Engineer: The target is a PadR family transcriptional regulator from unclassified Candidatus Micrarchaeota, possibly just one domain of it.

Target sequence: MKAQESKALRRLKESLTTGNLWLSILTLLKKRDCYAYEISPLIKKQFGFEMNLIMGYLVLYKMEADGLISSYHMERKKYYKIIPFGKKQLENGKKLLTSTAARFG

Starting nanobody, numbered sequentially along the chain: QVQLQESGGGLVQAGGSLRLSCAASGSISSINAVGWYRQAPGKLRELVAAIHRDGYTMYADSVKGRFTISRDNAKNTVYLQMNSLKAEDTAVYYCNAYVYRDGESYNYWGQGTQVTVSS

Predicted complex (target, then binder):
């Protein structure tokens, strides 16, 4: 029975999943380049939440504009690739989460 | 529940313009994003433009520079301004509102509006 989760904890989970989708996407792209349609099922498998298609495209567009990823076309599909700045930002994000968690004792 | 009503479709000559509207009602404060999709006969449905509640947007490569998505919060309406229309833009255009709440994803669709671009 999952009704025992507080609203505060649910908000934290949402912030770490749909609220910061770039973390999950970069983690997947670190393993291999992906076509946008592949990302949703991979996120569900690895992170346990559903990525909405509109939100996925919005985030991918912003991530490319911010220089975290690049894209290319192959066989009529648009693939996304993590690039060096994106790798650095992912590592920085992981460090921030680790240090923040440590501050809670 | 969110209800969406699309309008603004029609017949237009190549090079012309149309503005599509997607008016939202119901539980609209929970909408996270609105997208415009299109589907031509025999083709897969494709996302052409989207706008997030925080205001950032995306465009499919095929429409970038020609289409603009925008939102009027006072009217709870999302617009798709379509300029420099081409025959390949002919399709039924659908509005979709994405809601994420309490771990659940919801999608609400409009009825679709036909856009036909003649040469």

Analyst: All structures and changes in binding here are computed predictions, not measurements.

Engineer: What does I51P do? The nanobody's Ile51, in CDR2, only grazes the target's Leu58.

Analyst: It is predicted to weaken binding greatly, and no reliable pose emerges. Proline lacks a backbone NH and may distort the strand supporting CDR2. The starting design remains the current lead.

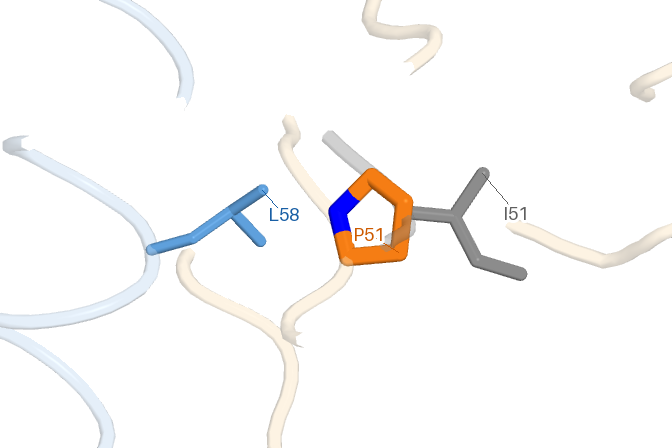
I51P overlaid on the earlier pose near target Leu58, with the old side chain gray, the new one orange and the target blue. The close-ups each come from a single predicted structure, whose polar contacts are dashed; a bond that most other predictions lack is treated as absent in the text.

Engineer: And Y98A? Tyr98, in CDR3, rests against the target's Asn52 and Met55.

Analyst: This swap is expected to enhance affinity and gives us a new lead. Ala98 contacts target Ile54, and the binder's Asn32 reaches Met55. The binder's Tyr100 leaves target Glu14 to lie against Asn52 and hydrogen-bond to its backbone. Removing the ring probably lets its neighbors settle closer.

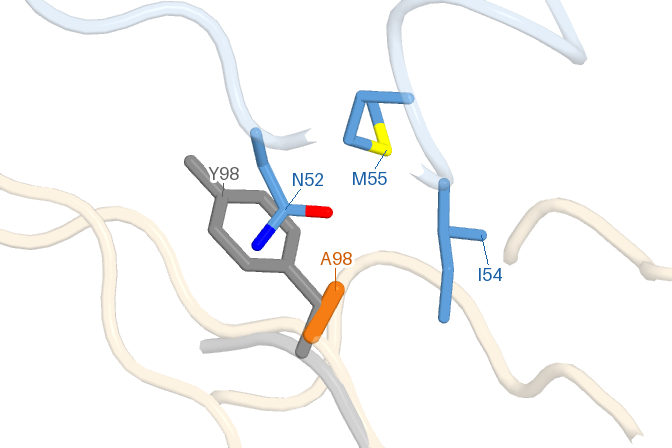
Y98A with target Asn52, Ile54 and Met55.

Engineer: What about A98T, D102L and S105T, all in CDR3? Ala98 touches target Ile54, Asp102 forms a salt bridge with Arg10, and Ser105 contacts Glu50 and hydrogen-bonds to Asn52.

Analyst: Together they are predicted to weaken binding, so the lead stands. Thr98 gains a hydrogen bond to Asn52, but Thr105 only rests against it, and the binder's Asn32 loses Met55. Leu102 touches Arg10 without pairing with its charge, which may be part of the cost.

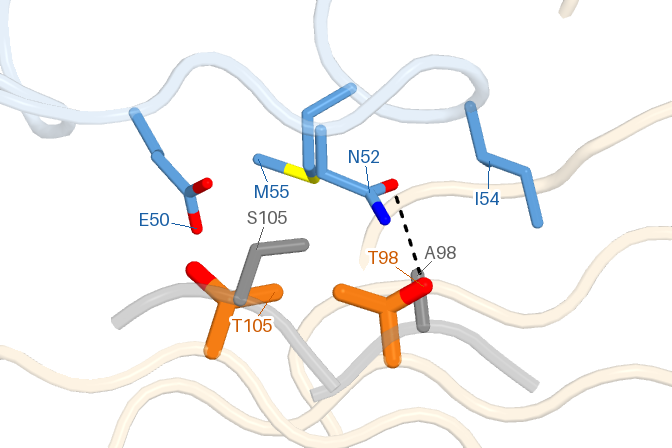
A98T and S105T with target Glu50, Asn52, Ile54 and Met55.

Engineer: Take A33V, Y100M and S105H. Ala33, in CDR1, brushes target Ile54, Met55 and Leu58. Tyr100 contacts Thr18, Asn52 and Met55, and both it and Ser105 hydrogen-bond to Asn52.

Analyst: The variant is expected to reduce affinity sharply and is dropped. There is no trustworthy pose to read, though disturbing both hydrogen bonds or crowding position 33 could be responsible.

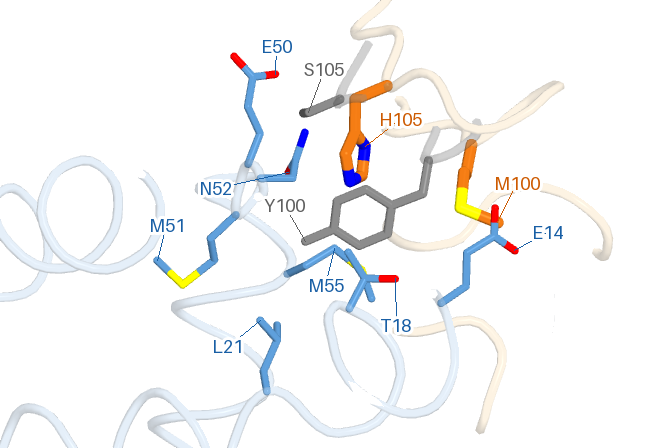
Y100M and S105H overlaid on the earlier pose, near target Thr18, Glu50, Asn52 and Met55.

Engineer: How do Y56N, M58Y and Y106H fare? In CDR2, Tyr56 lies against target Leu58 and Lys62, and Met58 against Tyr57, Leu58 and Tyr61. Tyr106, in CDR3, skims Asn52.

Analyst: They are predicted to strengthen binding, and all three enter the lead. Tyr58 keeps methionine's three partners, while Asn56 and His106 make only faint contact. The backbone of framework Arg45 gains a hydrogen bond to the target's Tyr37. A ring plausibly suits the two tyrosines and leucine on that helix, but the credit is shared.

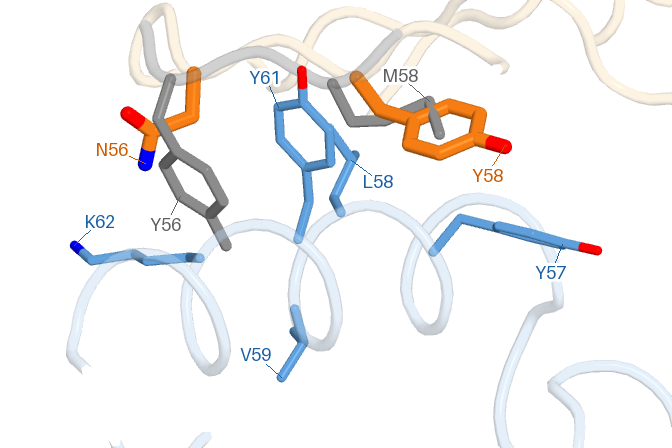
M58Y and Y56N with target Tyr57, Leu58, Tyr61 and Lys62.

Engineer: Now H52I, N56Q and G103R. His52, in CDR2, sits on target Met55 and Leu58, and Asn56 grazes Leu58 and Lys62. Gly103, in CDR3, shares a backbone hydrogen bond with Glu50.

Analyst: This set is expected to reduce affinity severely, leaving the lead unchanged. No dependable pose forms. Losing histidine's packing or glycine's flexibility might explain it.

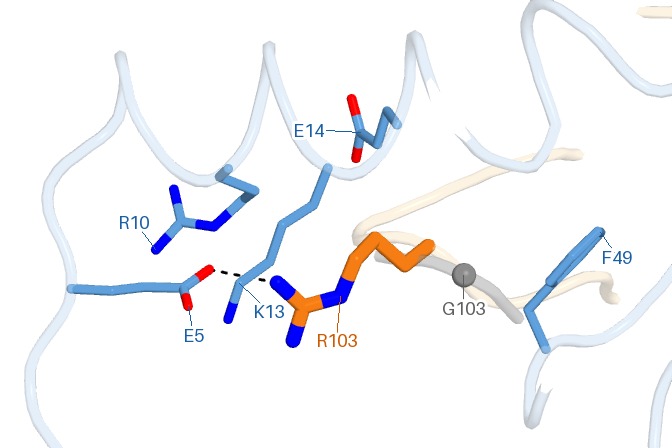
G103R with target Arg10, Lys13 and Glu14.

Engineer: Suppose G103R comes with N56L and S105K instead, with Ser105 giving up its contacts to target Glu50 and Asn52?

Analyst: That is predicted to weaken binding greatly, so it is set aside. Leu56 meets target Leu58 and Tyr61, but the binder's Tyr58 loses Tyr61, and Lys105 finds no stable partner. Arg103 lands near the target's Lys2 and Arg10, where like charges probably repel.

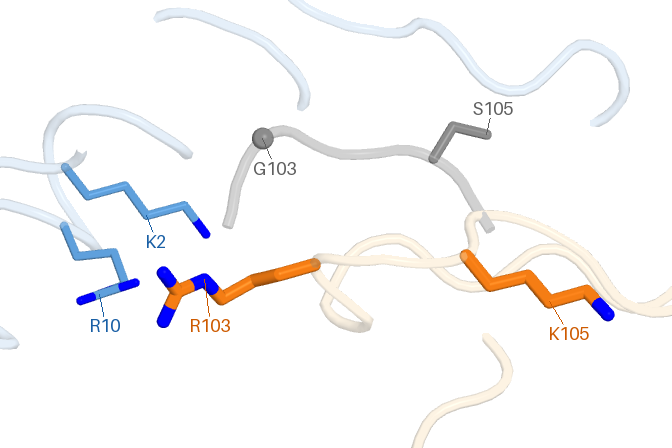
G103R and S105K near target Lys2 and Arg10, with the old binder overlaid on the new pose.

Engineer: What of A33F, Y58M and Y100M? Ala33 is just within reach of target Ile54, Met55 and Leu58. Tyr58 covers Tyr57, Leu58 and Tyr61, and Tyr100 contacts Thr18, Asn52 and Met55.

Analyst: They are expected to reduce affinity steeply and are not kept. No credible pose appears. As before, a larger residue at 33 accompanies Y100M, so crowding and the lost ring can't be told apart.

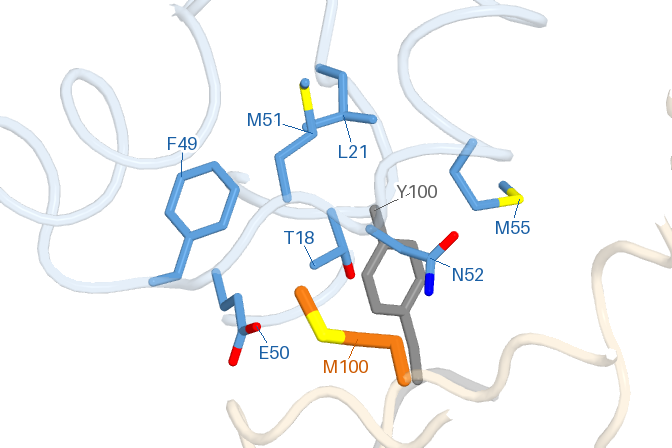
Y100M overlaid on the earlier pose, near target Thr18, Asn52 and Met55.

Engineer: Consider N32T, A98Y and N107E. Asn32, in CDR1, touches target Met55. In CDR3, Ala98 touches Ile54 and Asn107 hydrogen-bonds to Asn52.

Analyst: The combination is predicted to strengthen binding and becomes the current lead. Tyr98 returns to Asn52 and Met55, Glu107 keeps the hydrogen bond, and Thr32 eases off Met55. The binder's Tyr100 leaves Thr18 and Asn52 for target Glu14, and both it and the Gly103 backbone hydrogen-bond to that glutamate. Since removing Tyr98 was favored earlier, its value seems to depend on its surroundings.

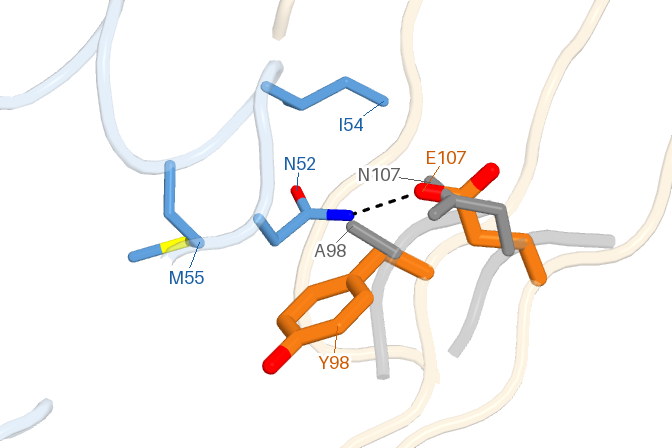
A98Y and N107E with target Asn52, Ile54 and Met55.

Engineer: What happens with Y58F alone? Tyr58 lies across target Tyr57, Leu58 and Tyr61.

Analyst: It is expected to reduce affinity, so tyrosine stays. Phe58 touches the same three residues. The hydroxyl appears to matter, but the contacts don't show why.

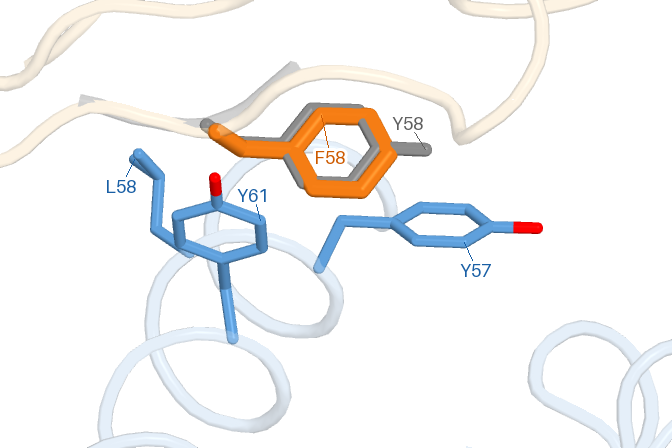
Y58F with target Tyr57, Leu58 and Tyr61.

Engineer: And Y98L, where the ring rests on target Asn52 and Met55?

Analyst: Leucine is predicted to weaken binding and is not adopted. It keeps both partners, but the binder's Tyr100 shifts to Met55 and loses Glu14. In this lead, the ring at 98 may help hold Tyr100 toward the glutamate.

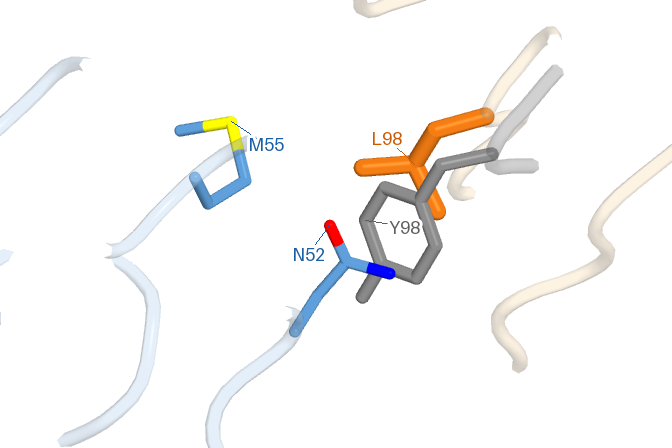
Y98L with target Asn52 and Met55.

Engineer: How about V34R, Y58L and Y59A? Val34 grazes target Ile54, Tyr58 has its three helix partners, and Tyr59 brushes Tyr61.

Analyst: These are expected to reduce affinity substantially, and the lead holds. Leu58 and Ala59 both miss target Tyr61, and the binder's Tyr100 loses its bond to Glu14. Arg34 still only grazes Ile54. That position usually faces the nanobody's core, so a charge there may also disturb the fold.

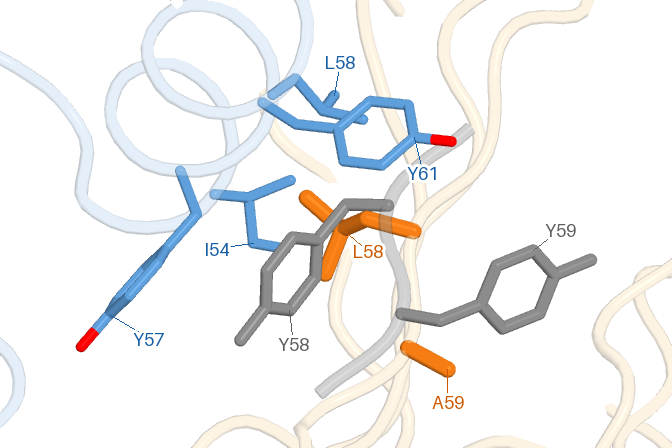
Y58L and Y59A with target Ile54, Tyr57, Leu58 and Tyr61.

Engineer: What does Y58I do by itself to that contact with target Tyr57, Leu58 and Tyr61?

Analyst: It is predicted to weaken binding greatly, so Tyr58 remains. Isoleucine keeps the first two but misses Tyr61, and both CDR3 hydrogen bonds to target Glu14 disappear. Phenylalanine reached Tyr61 and cost less, suggesting that this reach helps seat the whole nanobody.

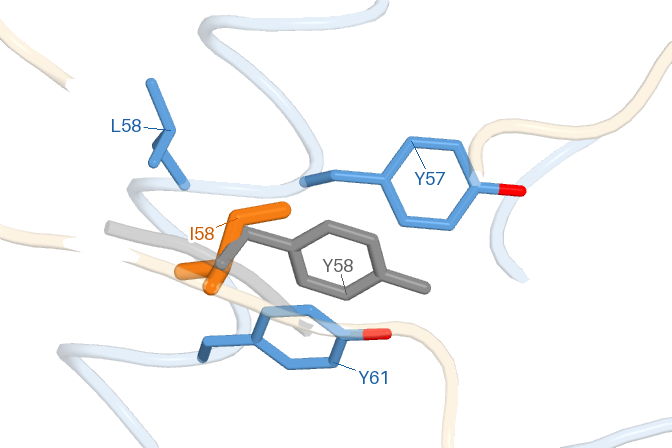
Y58I with target Tyr57, Leu58 and Tyr61.

Engineer: Take Y59R, N96Q and D102L. Tyr59 skims target Tyr61, Asn96 in CDR3 rests on Ile54, and Asp102 now only brushes Arg10 and Glu14.

Analyst: The three are expected to reduce affinity and are left out. Arg59 and Gln96 keep the old partners, Leu102 adds a faint touch on Arg11, and the binder's Tyr100 gains a hydrogen bond to Thr18. These contacts don't explain the loss.

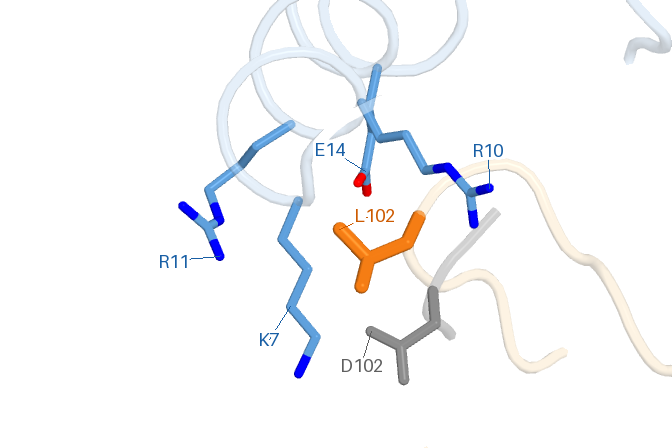
D102L with target Lys7, Arg10, Arg11 and Glu14.

Engineer: What about A50S, T57F and D102W? In CDR2, Ala50 sits against target Leu58, and Thr57 grazes Leu58 and Tyr61. Asp102 lightly touches Arg10 and Glu14.

Analyst: This variant is predicted to weaken binding heavily and is discarded. Ser50 contacts Ile54 instead, while Phe57 and Trp102 hardly meet the target. The binder's Tyr100 gains Thr18, but Tyr58 loses Tyr61 and both hydrogen bonds to Glu14 go. Those losses echo Y58I and probably matter here too.

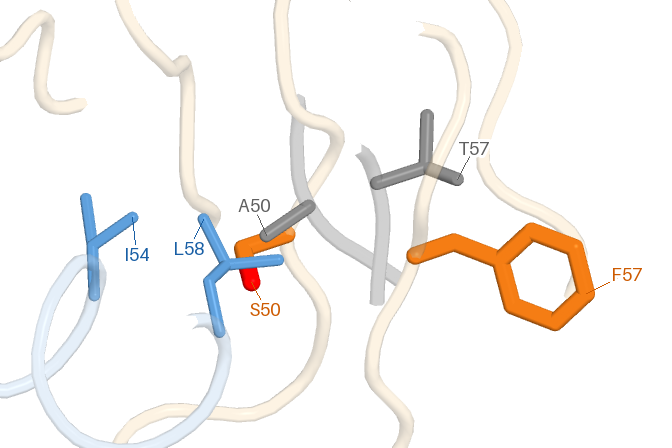
A50S and T57F with target Ile54 and Leu58.

Engineer: And N56G, Y58Q and D102S? Asn56 has light contact with target Leu58 and Lys62, as Asp102 does with Arg10 and Glu14. Tyr58 spans Tyr57, Leu58 and Tyr61.

Analyst: They are expected to reduce affinity drastically, so the lead is unchanged. No convincing pose results. Given the single swaps at 58, losing that ring is a likely contributor.

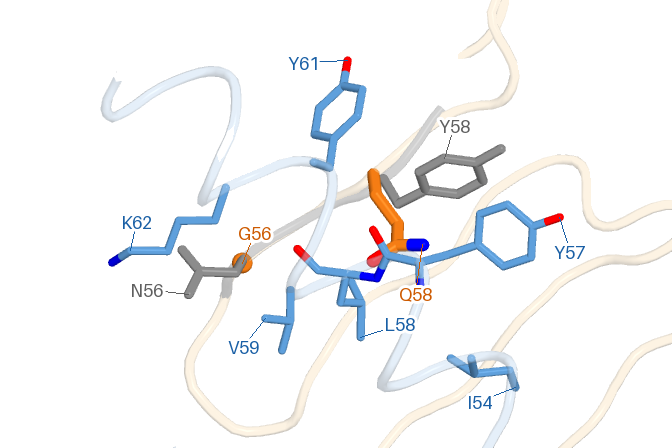
Y58Q and N56G overlaid on the earlier pose, near target Tyr57, Leu58, Tyr61 and Lys62.

Engineer: What do H52W, N56Y and G103Y do? His52 lies on target Met55 and Leu58, Asn56 skims Leu58 and Lys62, and the Gly103 backbone hydrogen-bonds to Glu14.

Analyst: They are predicted to weaken binding greatly and are not carried forward. The nanobody docks differently. Trp52 contacts Ile54, Tyr57 and Leu58, Tyr56 meets Tyr57, and Tyr103 lands among Trp22, Lys62, Met63 and Asp66. Three larger rings may not fit the earlier arrangement.

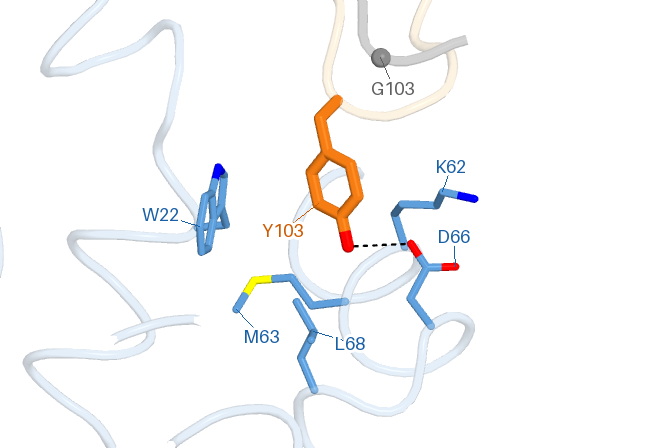
G103Y near target Trp22, Lys62, Met63 and Asp66, with the old binder overlaid on the new pose.

Engineer: Which design comes out best overall?

Analyst: The current lead, carrying N32T, Y56N, M58Y, Y106H and N107E, with position 98 back at tyrosine. Its interface is modelled with confidence, and it is expected to enhance affinity greatly over the start.

Final sequence: QVQLQESGGGLVQAGGSLRLSCAASGSISSITAVGWYRQAPGKLRELVAAIHRDGNTYYADSVKGRFTISRDNAKNTVYLQMNSLKAEDTAVYYCNAYVYRDGESHEYWGQGTQVTVSS

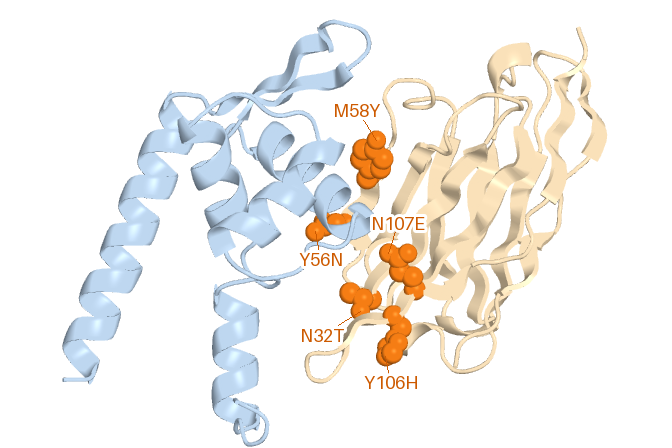
The whole final complex, with the target pale blue, the binder pale orange and side chains that differ from the start as orange spheres.

Engineer: So what does this target want from a binder?

Analyst: The predictions favor covering its largely hydrophobic helix from Ile54 to Tyr61. The binder's Tyr37, Leu47 and Asn96 meet Ile54, Ala50 and His52 meet Leu58, and Asp61 pairs with target Lys78 nearby. Binder position 58 is best as tyrosine, spanning target Tyr57, Leu58 and Tyr61.

In CDR3, they favor Tyr98 over leucine against target Asn52 and Met55, although alanine suited an earlier setting. They also favor a hydrogen-bonding partner for Asn52 at 107, and Tyr100 and Gly103 bonding to target Glu14.

They disfavor proline at binder position 51 and isoleucine or phenylalanine at 58. On the weaker evidence of combined swaps, they also argue against bulk at 33, 52 or 103, replacing Tyr100 or Asp102, and placing positive charge near the target's Lys2 and Arg10.